# Binding the bacterial ribonuclease VapC with a helical minibinder

This site on the bacterial ribonuclease VapC mixes aromatic and aliphatic side chains with charged residues and exposed backbone. A binder has to cover the greasy parts without leaving the polar groups between them buried and unpaired.

Target sequence: MIWVIDASVAVRWFLEDETDANADAVLRKVVEEPRLFAVPELFSFEVYAVLQRLHPEGFKAFRKGIIPILQGGILRHPMTERLAKRADKFVRKGLTGYDACYAALAEDLKGLWLTFDKRAHQRIGDNSISHLIAETMPPGWE

Starting design, 73 residues: KKSKSDKKFDKLLKYYKKVNKKKTEEDISDAELFNELYKILAKRGDYDLAKKLFEFFQNDKEKFKEFVKEYLQ

Folding the sequences together gives this model.
């Protein structure tokens, strides 16, 4: 199973007020089995922006915590015509363009988008595409 | 004096360094090569090849290396 992660998951690794046991479980698997994970290229920019806004050492958190993960063997998927076309239907369901890219990538890889974004998850309405990890780990997580 | 946020960050970095000590230079190089070749294939519209490359990278290091060798030559 391919897991697609987003900034909502990653920033919880660094923010004290956002600590979550399920987010920490994702971190462990990303570090230990990075080849099971994918992100769209926009992920790095989103995480950077959130960490710079919310973390007292935002650049340090990104440089020492996120950069090694980006280089650790996760797939960093480029924007392509195919991804944009798949994302268009998720925009039609009411997702933002950025969220639509996460959903589209999960669909294209036949994986699952792990997210804390309840609104996006509800608008998708399809448990084969996204999973709200605030409550549970996904099926087959292991 | 460090804040609680700084202490959590330091603990995370210590864990991450421990796990990364187990990775070889070849593992890091393979990850970079995979992502560069995947990007080339995906941007060309060679989605079936990009998917196959990803499957080999995930599941079969020897087939991944064979795929890369044949593709680059």

All structures here are models, and every effect on binding is a prediction drawn from them, not a measurement.

The binder starts with three helices on the target. Helix 1 lies against target W13, F14, V31 and P68, helix 2 follows target I74 to P78, and helix 3 reaches target I2, R35, R82 and L109. Each variant is made from the running best and compared with it.

## 1. F9L/L13V/F57Y

The F9L/L13V/F57Y variant's predicted affinity is higher than that of the starting design. The smaller side chains in helix 1 keep their partners: L9 rests on target F14, K60 and A61, and V13 on target K64. In helix 3, Y57 keeps the contacts with target R35 and adds a hydrogen bond to the backbone of target G73, which phenylalanine's side chain cannot make. Binder K51 also finds the backbone of target D108. Either new bond may help, but no edit is isolated. All three carry forward.

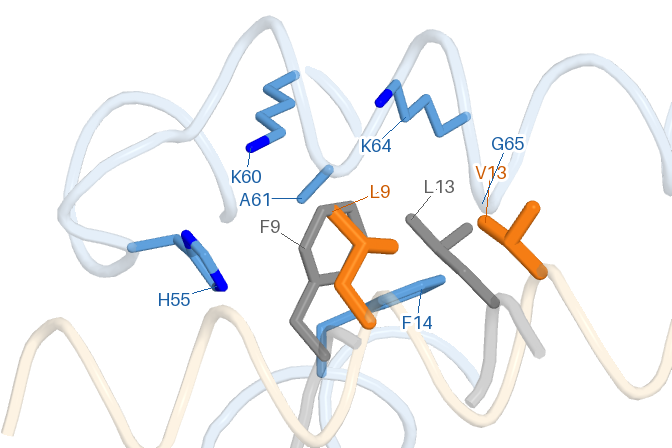
F9L and L13V near target F14, K60, A61 and K64, with old side chains gray, new ones orange and target residues blue. Here and below, any dashes link polar atoms that lie close in one sampled model; the text follows the consensus of the predictions, so the two can differ.

## 2. K4Y/K8N/K51F

When K4Y/K8N/K51F is introduced into the running best, predicted binding declines. Y4 gains a broad contact around target F14, L15 and H55, and F51 trades a salt bridge with target D108 for packing. Binder K8 had lain across target W13 and F14 while hydrogen bonding to target T19 and the R12 backbone. The shorter N8 manages only a bond to the target L15 backbone. The added packing apparently does not repay what the lysines supplied.

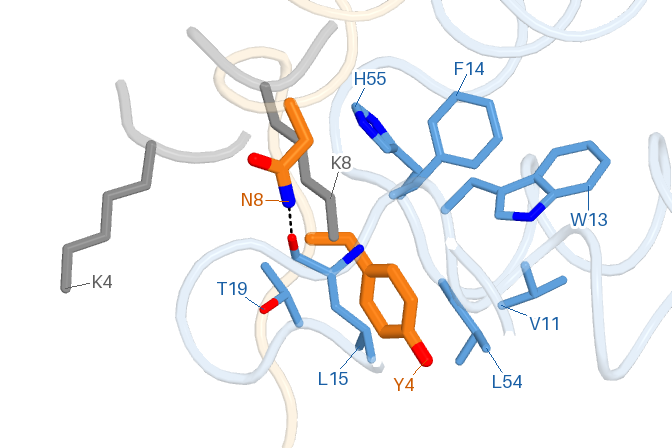
K8N and K4Y near target W13, F14, L15, T19 and H55.

## 3. L9M/Y16V/N35E

L9M/Y16V/N35E is predicted to reduce affinity sharply. The complex cannot be modeled reliably, so only the old contacts offer clues. Binder L9 sat on target F14, Y16 covered target V31, P68 and I69, and N35 in helix 2 hydrogen bonded to the backbone of target I74 and R76. Glutamate cannot donate a hydrogen bond as asparagine does, but any of the edits could be responsible.

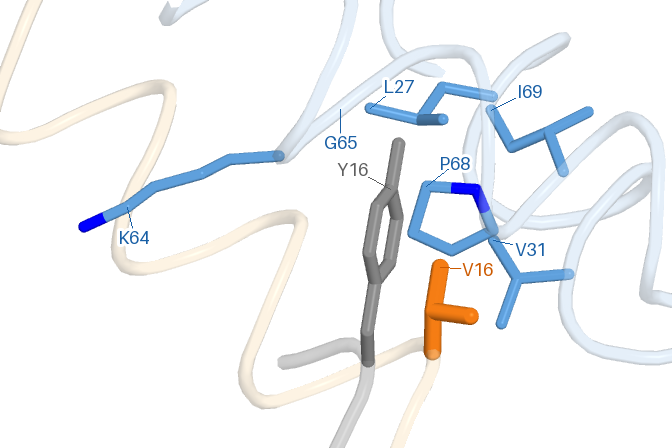
Y16V near target V31, G65, P68 and I69.

## 4. Y15Q/D27P/Y38F

With Y15Q/D27P/Y38F, the modeled interaction suffers badly, and no dependable binding arrangement emerges. Binder Y15 had spread over target R28, V31 and E32, hydrogen bonding to two of them. Y38F removes a hydroxyl that can pair with target H77. D27 only grazed target R35, though proline could alter the start of helix 2. These effects cannot be separated here.

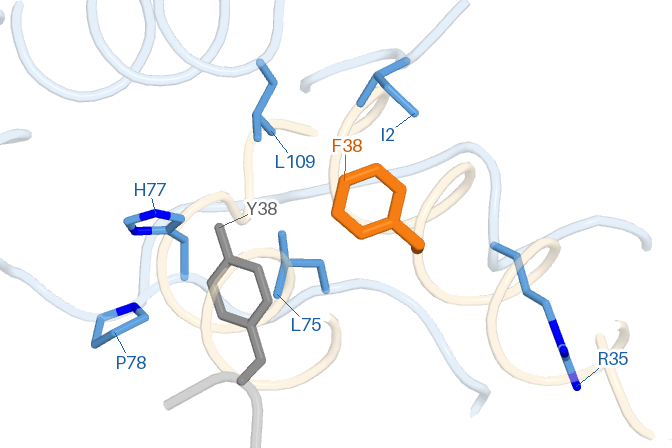
Y38F, overlaid on the earlier pose, near target L75, H77 and P78.

## 5. Y15I/V19I/K43Q

The Y15I/V19I/K43Q variant appears to have lower predicted affinity than the running best. I19 still touches target V31 and adds target E32, while Q43 rests on target P78 as lysine did. I15, however, only brushes target V31, having lost the ring's packing and both hydrogen bonds. Neighboring binder Y16 also slips off target G65 and I69. Position 15 is the likeliest cause, since isoleucine lacks both the reach and the polar tip.

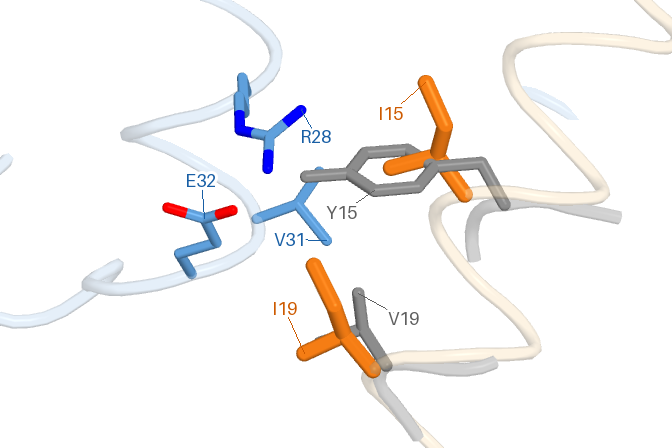
Y15I and V19I near target R28, V31 and E32.

## 6. K8Y/K23L/Y47H

Introducing K8Y/K23L/Y47H weakens computed binding. Y8 leaves target W13 and F14 for target E16 and T19, without the lysine's hydrogen bonds. In the binder's loop, L23 gives up a bond to the target G72 backbone. In helix 3, H47 still touches target R82 but loses the bond to its backbone and the contact with target T80. Every edit removes a polar contact, so the cost may be shared.

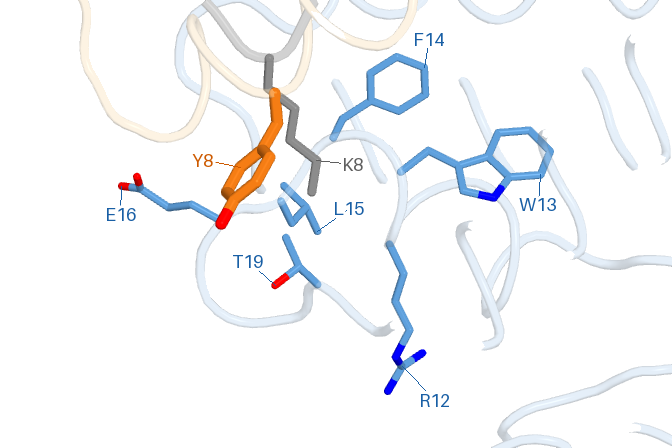
K8Y near target R12, W13, F14, E16 and T19.

## 7. K4E/Y38R/F54L

K4E/Y38R/F54L is expected to lower affinity greatly, and its placement on the target is uncertain. K4E puts an acid where lysine lay against target E16. Y38R replaces the ring on target L75, H77 and P78 with a flexible cation. F54L shrinks the side chain covering target I2, L75 and L109. Charge repulsion and thinner cover over target L75 are both plausible explanations.

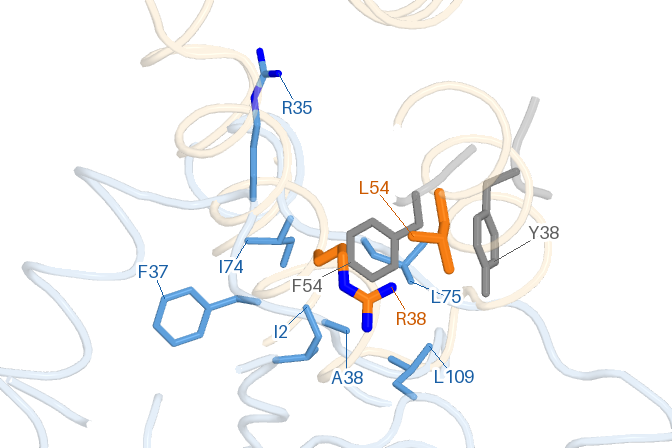
Y38R and F54L, overlaid on the earlier pose, near target I2, L75 and L109.

## 8. Y16V/K51H/F54L

The predicted interaction between the target and the Y16V/K51H/F54L variant benefits. H51 hydrogen bonds to target D108 and packs against target D108 and L109, without placing lysine's charge near target R82. The other edits shed contacts: V16 only skims target V31, P68 and I69, and L54 keeps just target I2. Elsewhere, binder K8 adds a bond to the target L15 backbone and binder L12 settles on target W13.

Helix 1 may seat better, but the contacts do not fully explain the gain. Y16V and F54L are evidently tolerated here, which shifts suspicion to their companions in variants 3 and 7. All three edits carry forward.

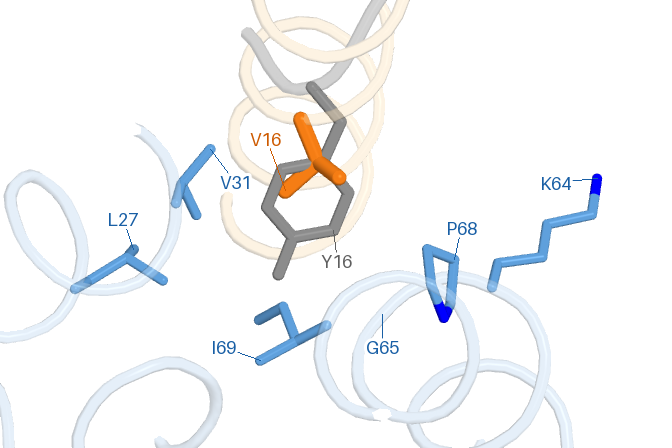
Y16V near target V31, P68 and I69.

## 9. S3V/D6K/L54F

The S3V/D6K/L54F variant seems to match the running best in predicted affinity. F54 recovers target L75 and L109, and K6 removes a like-charge pairing with target E57. Position 3 makes no lasting contact either way. Binder Q58, meanwhile, loses target M1 and I2, which may offset the gains. The edits are not kept.

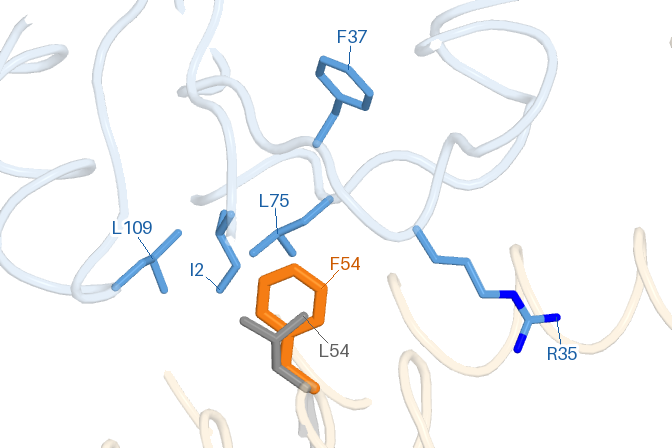
L54F near target I2, L75 and L109.

## 10. N35E/K39W/H51N

When N35E/K39W/H51N enters the running best, modeled binding falls steeply. E35 forms a salt bridge with target R76 but loses asparagine's bonds to the target I74 and R76 backbone. W39 extends its packing from target P78 to target E41 and R76, and bonds to the R76 backbone. N51 has only slight contact around target D108. As in variant 3, the loss of N35 is suspect: an exposed salt bridge may be a poor substitute for paired backbone bonds.

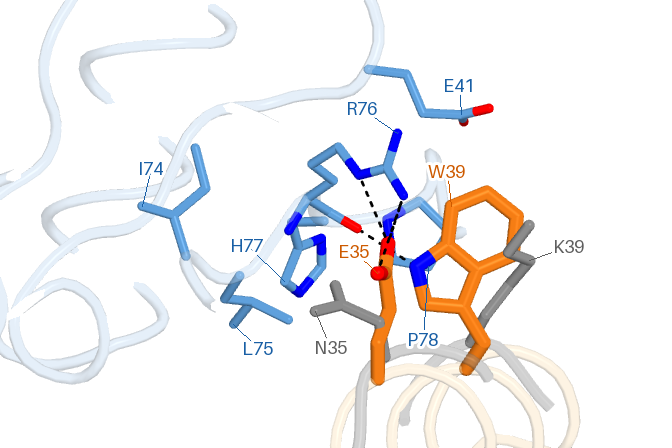
K39W and N35E near target E41, I74, R76 and P78.

## 11. L9R/D10M/N35Q

L9R/D10M/N35Q is predicted to cut affinity heavily, with no trustworthy model of the complex. L9R brings a positive charge to the pocket formed by target F14, K60 and A61. D10 had only slight contact with target K60. N35Q keeps the amide but adds a carbon, which could overshoot the target backbone. Either L9R or N35Q might be enough.

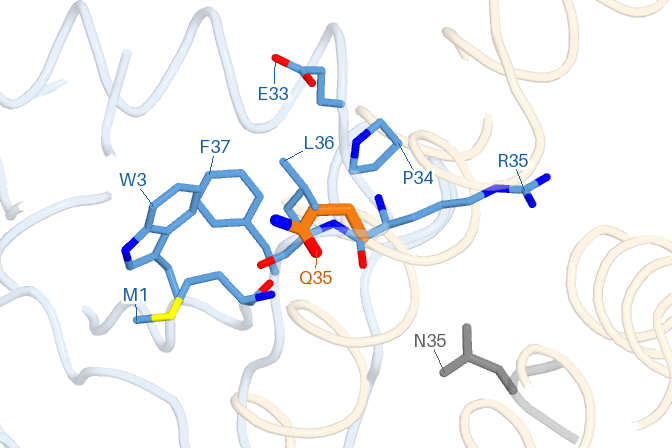
N35Q, overlaid on the earlier pose, near target P34, R35 and L36.

## 12. D6E/E32W/Q58E

With D6E/E32W/Q58E, the computed interaction is about unchanged. E6 packs against target P56 and E57 while remaining near a like charge. Binder W32 abandons a salt bridge with target R76. E58 keeps target M1 and I2, loses the bond to the target R35 backbone and adds target L36. The lost contacts appear dispensable, or are compensated. The running best stays.

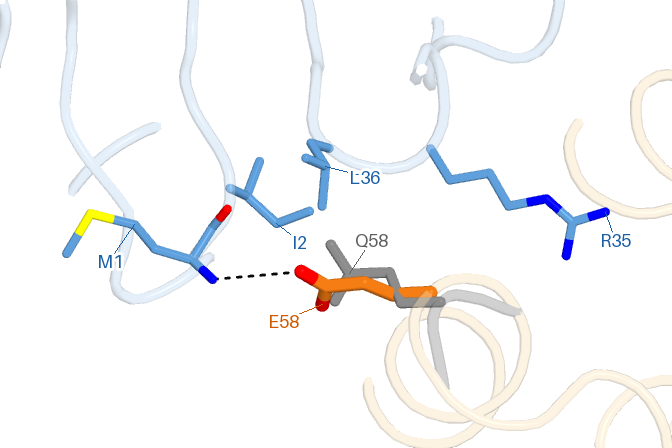
Q58E near target M1, I2, R35 and L36.

## 13. V16Y/L33K/H51K

The V16Y/L33K/H51K variant's predicted affinity looks much the same as that of the running best. Y16 regains its packing around target P68 and its bond to the target G65 backbone, while K51 loses hold of target D108 and L109. Binder position 33 has no persistent contact before or after. Gain and loss may cancel, so the improvement in variant 8 still cannot be assigned to one edit. Nothing carries forward.

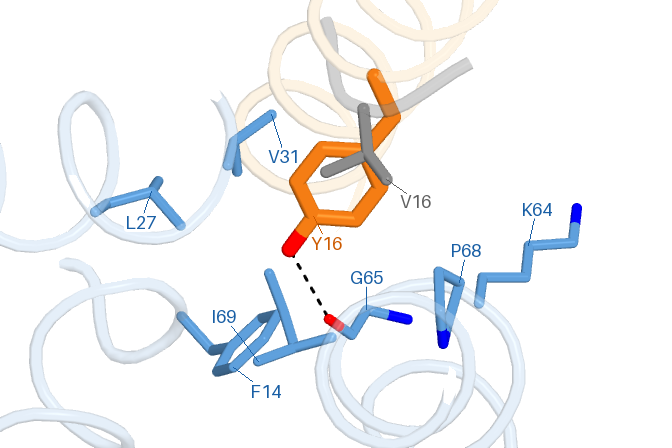
V16Y near target V31, G65, P68 and I69.

## 14. D30S/Y38L/K39L

Adding D30S/Y38L/K39L to the running best makes predicted binding far weaker. S30 loses only a glancing contact with target R35, and L39 stays on target P78. L38 keeps target L75 but no longer reaches target H77 or P78. Binder N35, Y47 and H51 also lose contacts, although Y47 gains others. The ring at 38 probably helps position this whole face of the binder.

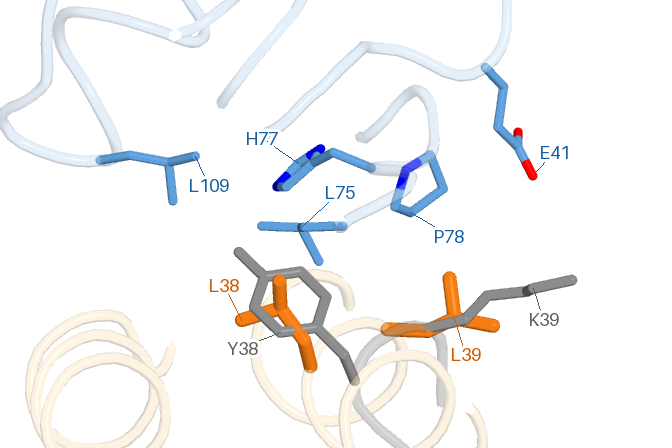
Y38L and K39L near target L75, H77 and P78.

## 15. L12Y/N35R/Y57D

L12Y/N35R/Y57D is predicted to reduce affinity severely, leaving the binding geometry unresolved. L12Y puts a larger, polar-tipped residue where leucine fitted among target W13, F14 and L27. N35R sets a long cation beside target R76, and Y57D removes the ring from target R35. Crowding, repulsion and lost packing could all contribute.

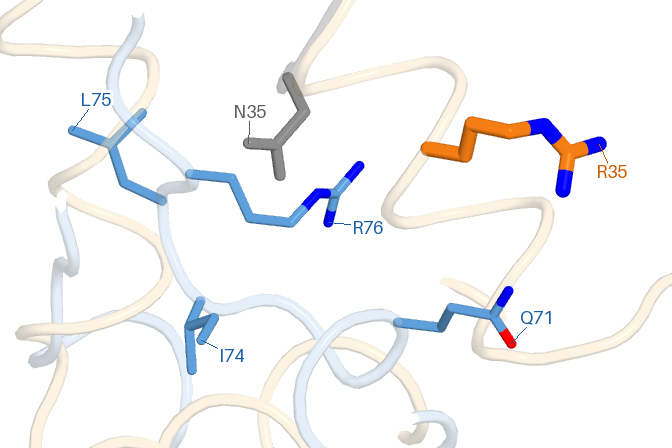
N35R, overlaid on the earlier pose, near target I74, L75 and R76.

## 16. K8R/L9T/Y57K

The modeled interaction between the target and the K8R/L9T/Y57K variant is essentially unaffected. R8 still covers target W13 and F14, bonds to nearby backbone and adds a salt bridge with target D24. Unlike asparagine and tyrosine, it seems to reproduce lysine's role. T9 keeps target F14 and A61 and bonds to target H55. K57 scarcely meets target R35, so the ring is either optional or offset by the gains in helix 1. The edits are set aside.

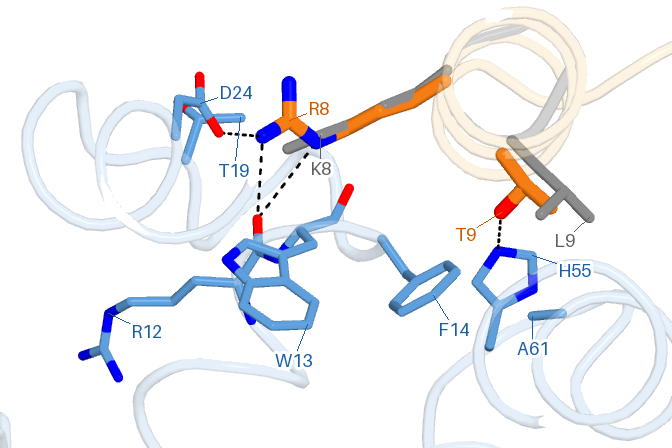
K8R and L9T near target W13, F14, D24, H55 and A61.

## 17. D6E/Y38F/Y57F

The D6E/Y38F/Y57F variant's predicted affinity appears level with that of the running best. E6 again rests on target P56 and E57. F38 loses the hydrogen bond to target H77 but keeps all its packing, and F57 stays on target R35 and G73 without the hydroxyl bond. At 38, the ring therefore seems to matter more than the hydroxyl, which points to Y15Q or D27P in variant 4. The running best stays.

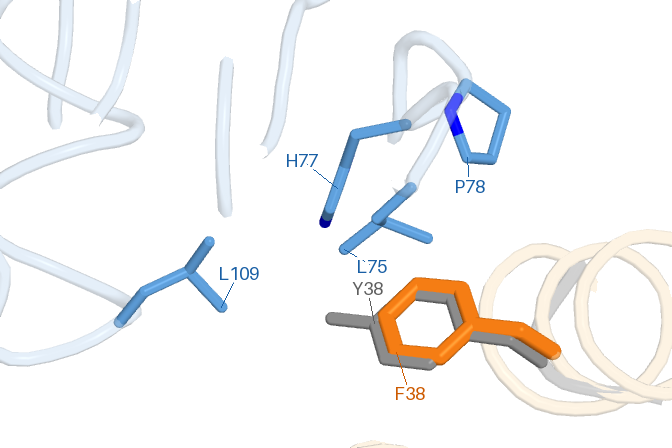
Y38F near target L75, H77 and P78.

## The final design

The best design overall is variant 8, which carries F9L/L13V/Y16V/K51H/F54L/F57Y. It is predicted to bind far better than the starting design, and its interface is modeled with confidence.

Final sequence: KKSKSDKKLDKLVKYVKKVNKKKTEEDISDAELFNELYKILAKRGDYDLAHKLLEFYQNDKEKFKEFVKEYLQ

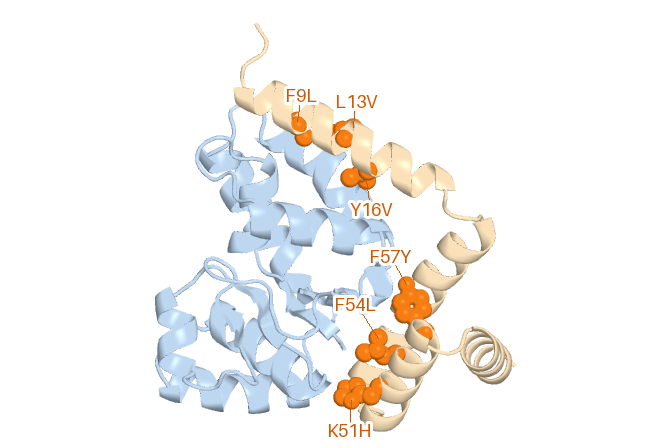
The whole final complex, with the target pale blue, the binder pale orange and side chains that differ from the start as orange spheres.

## What this target wants

Every variant changes three residues, so these preferences are inferred from combinations.

In binder helix 2, the predictions favor asparagine at 35, paired with the backbone of target I74 and R76, and an aromatic ring at 38 over target L75, H77 and P78. Every variant replacing N35, even with glutamine, fares far worse, as do those with leucine or arginine at 38.

In helix 1, they favor a long cation at 8, lysine or arginine, that can lie across target W13 and F14 and reach backbone beyond. They also favor an uncharged residue such as leucine or threonine at 9, leucine at 12, and tyrosine at 15 against target R28, V31 and E32. Position 16 accepts valine or tyrosine.

Helix 3 appears more permissive. The models support keeping Y47 on target T80 and R82, histidine at 51 beside target D108, and leucine or phenylalanine at 54 against target I2. Position 57 tolerates tyrosine, phenylalanine or lysine.

The predictions argue against giving up the backbone hydrogen bonds at binder positions 8 and 35 for extra bulk or a salt bridge, and against removing the rings at 15 and 38.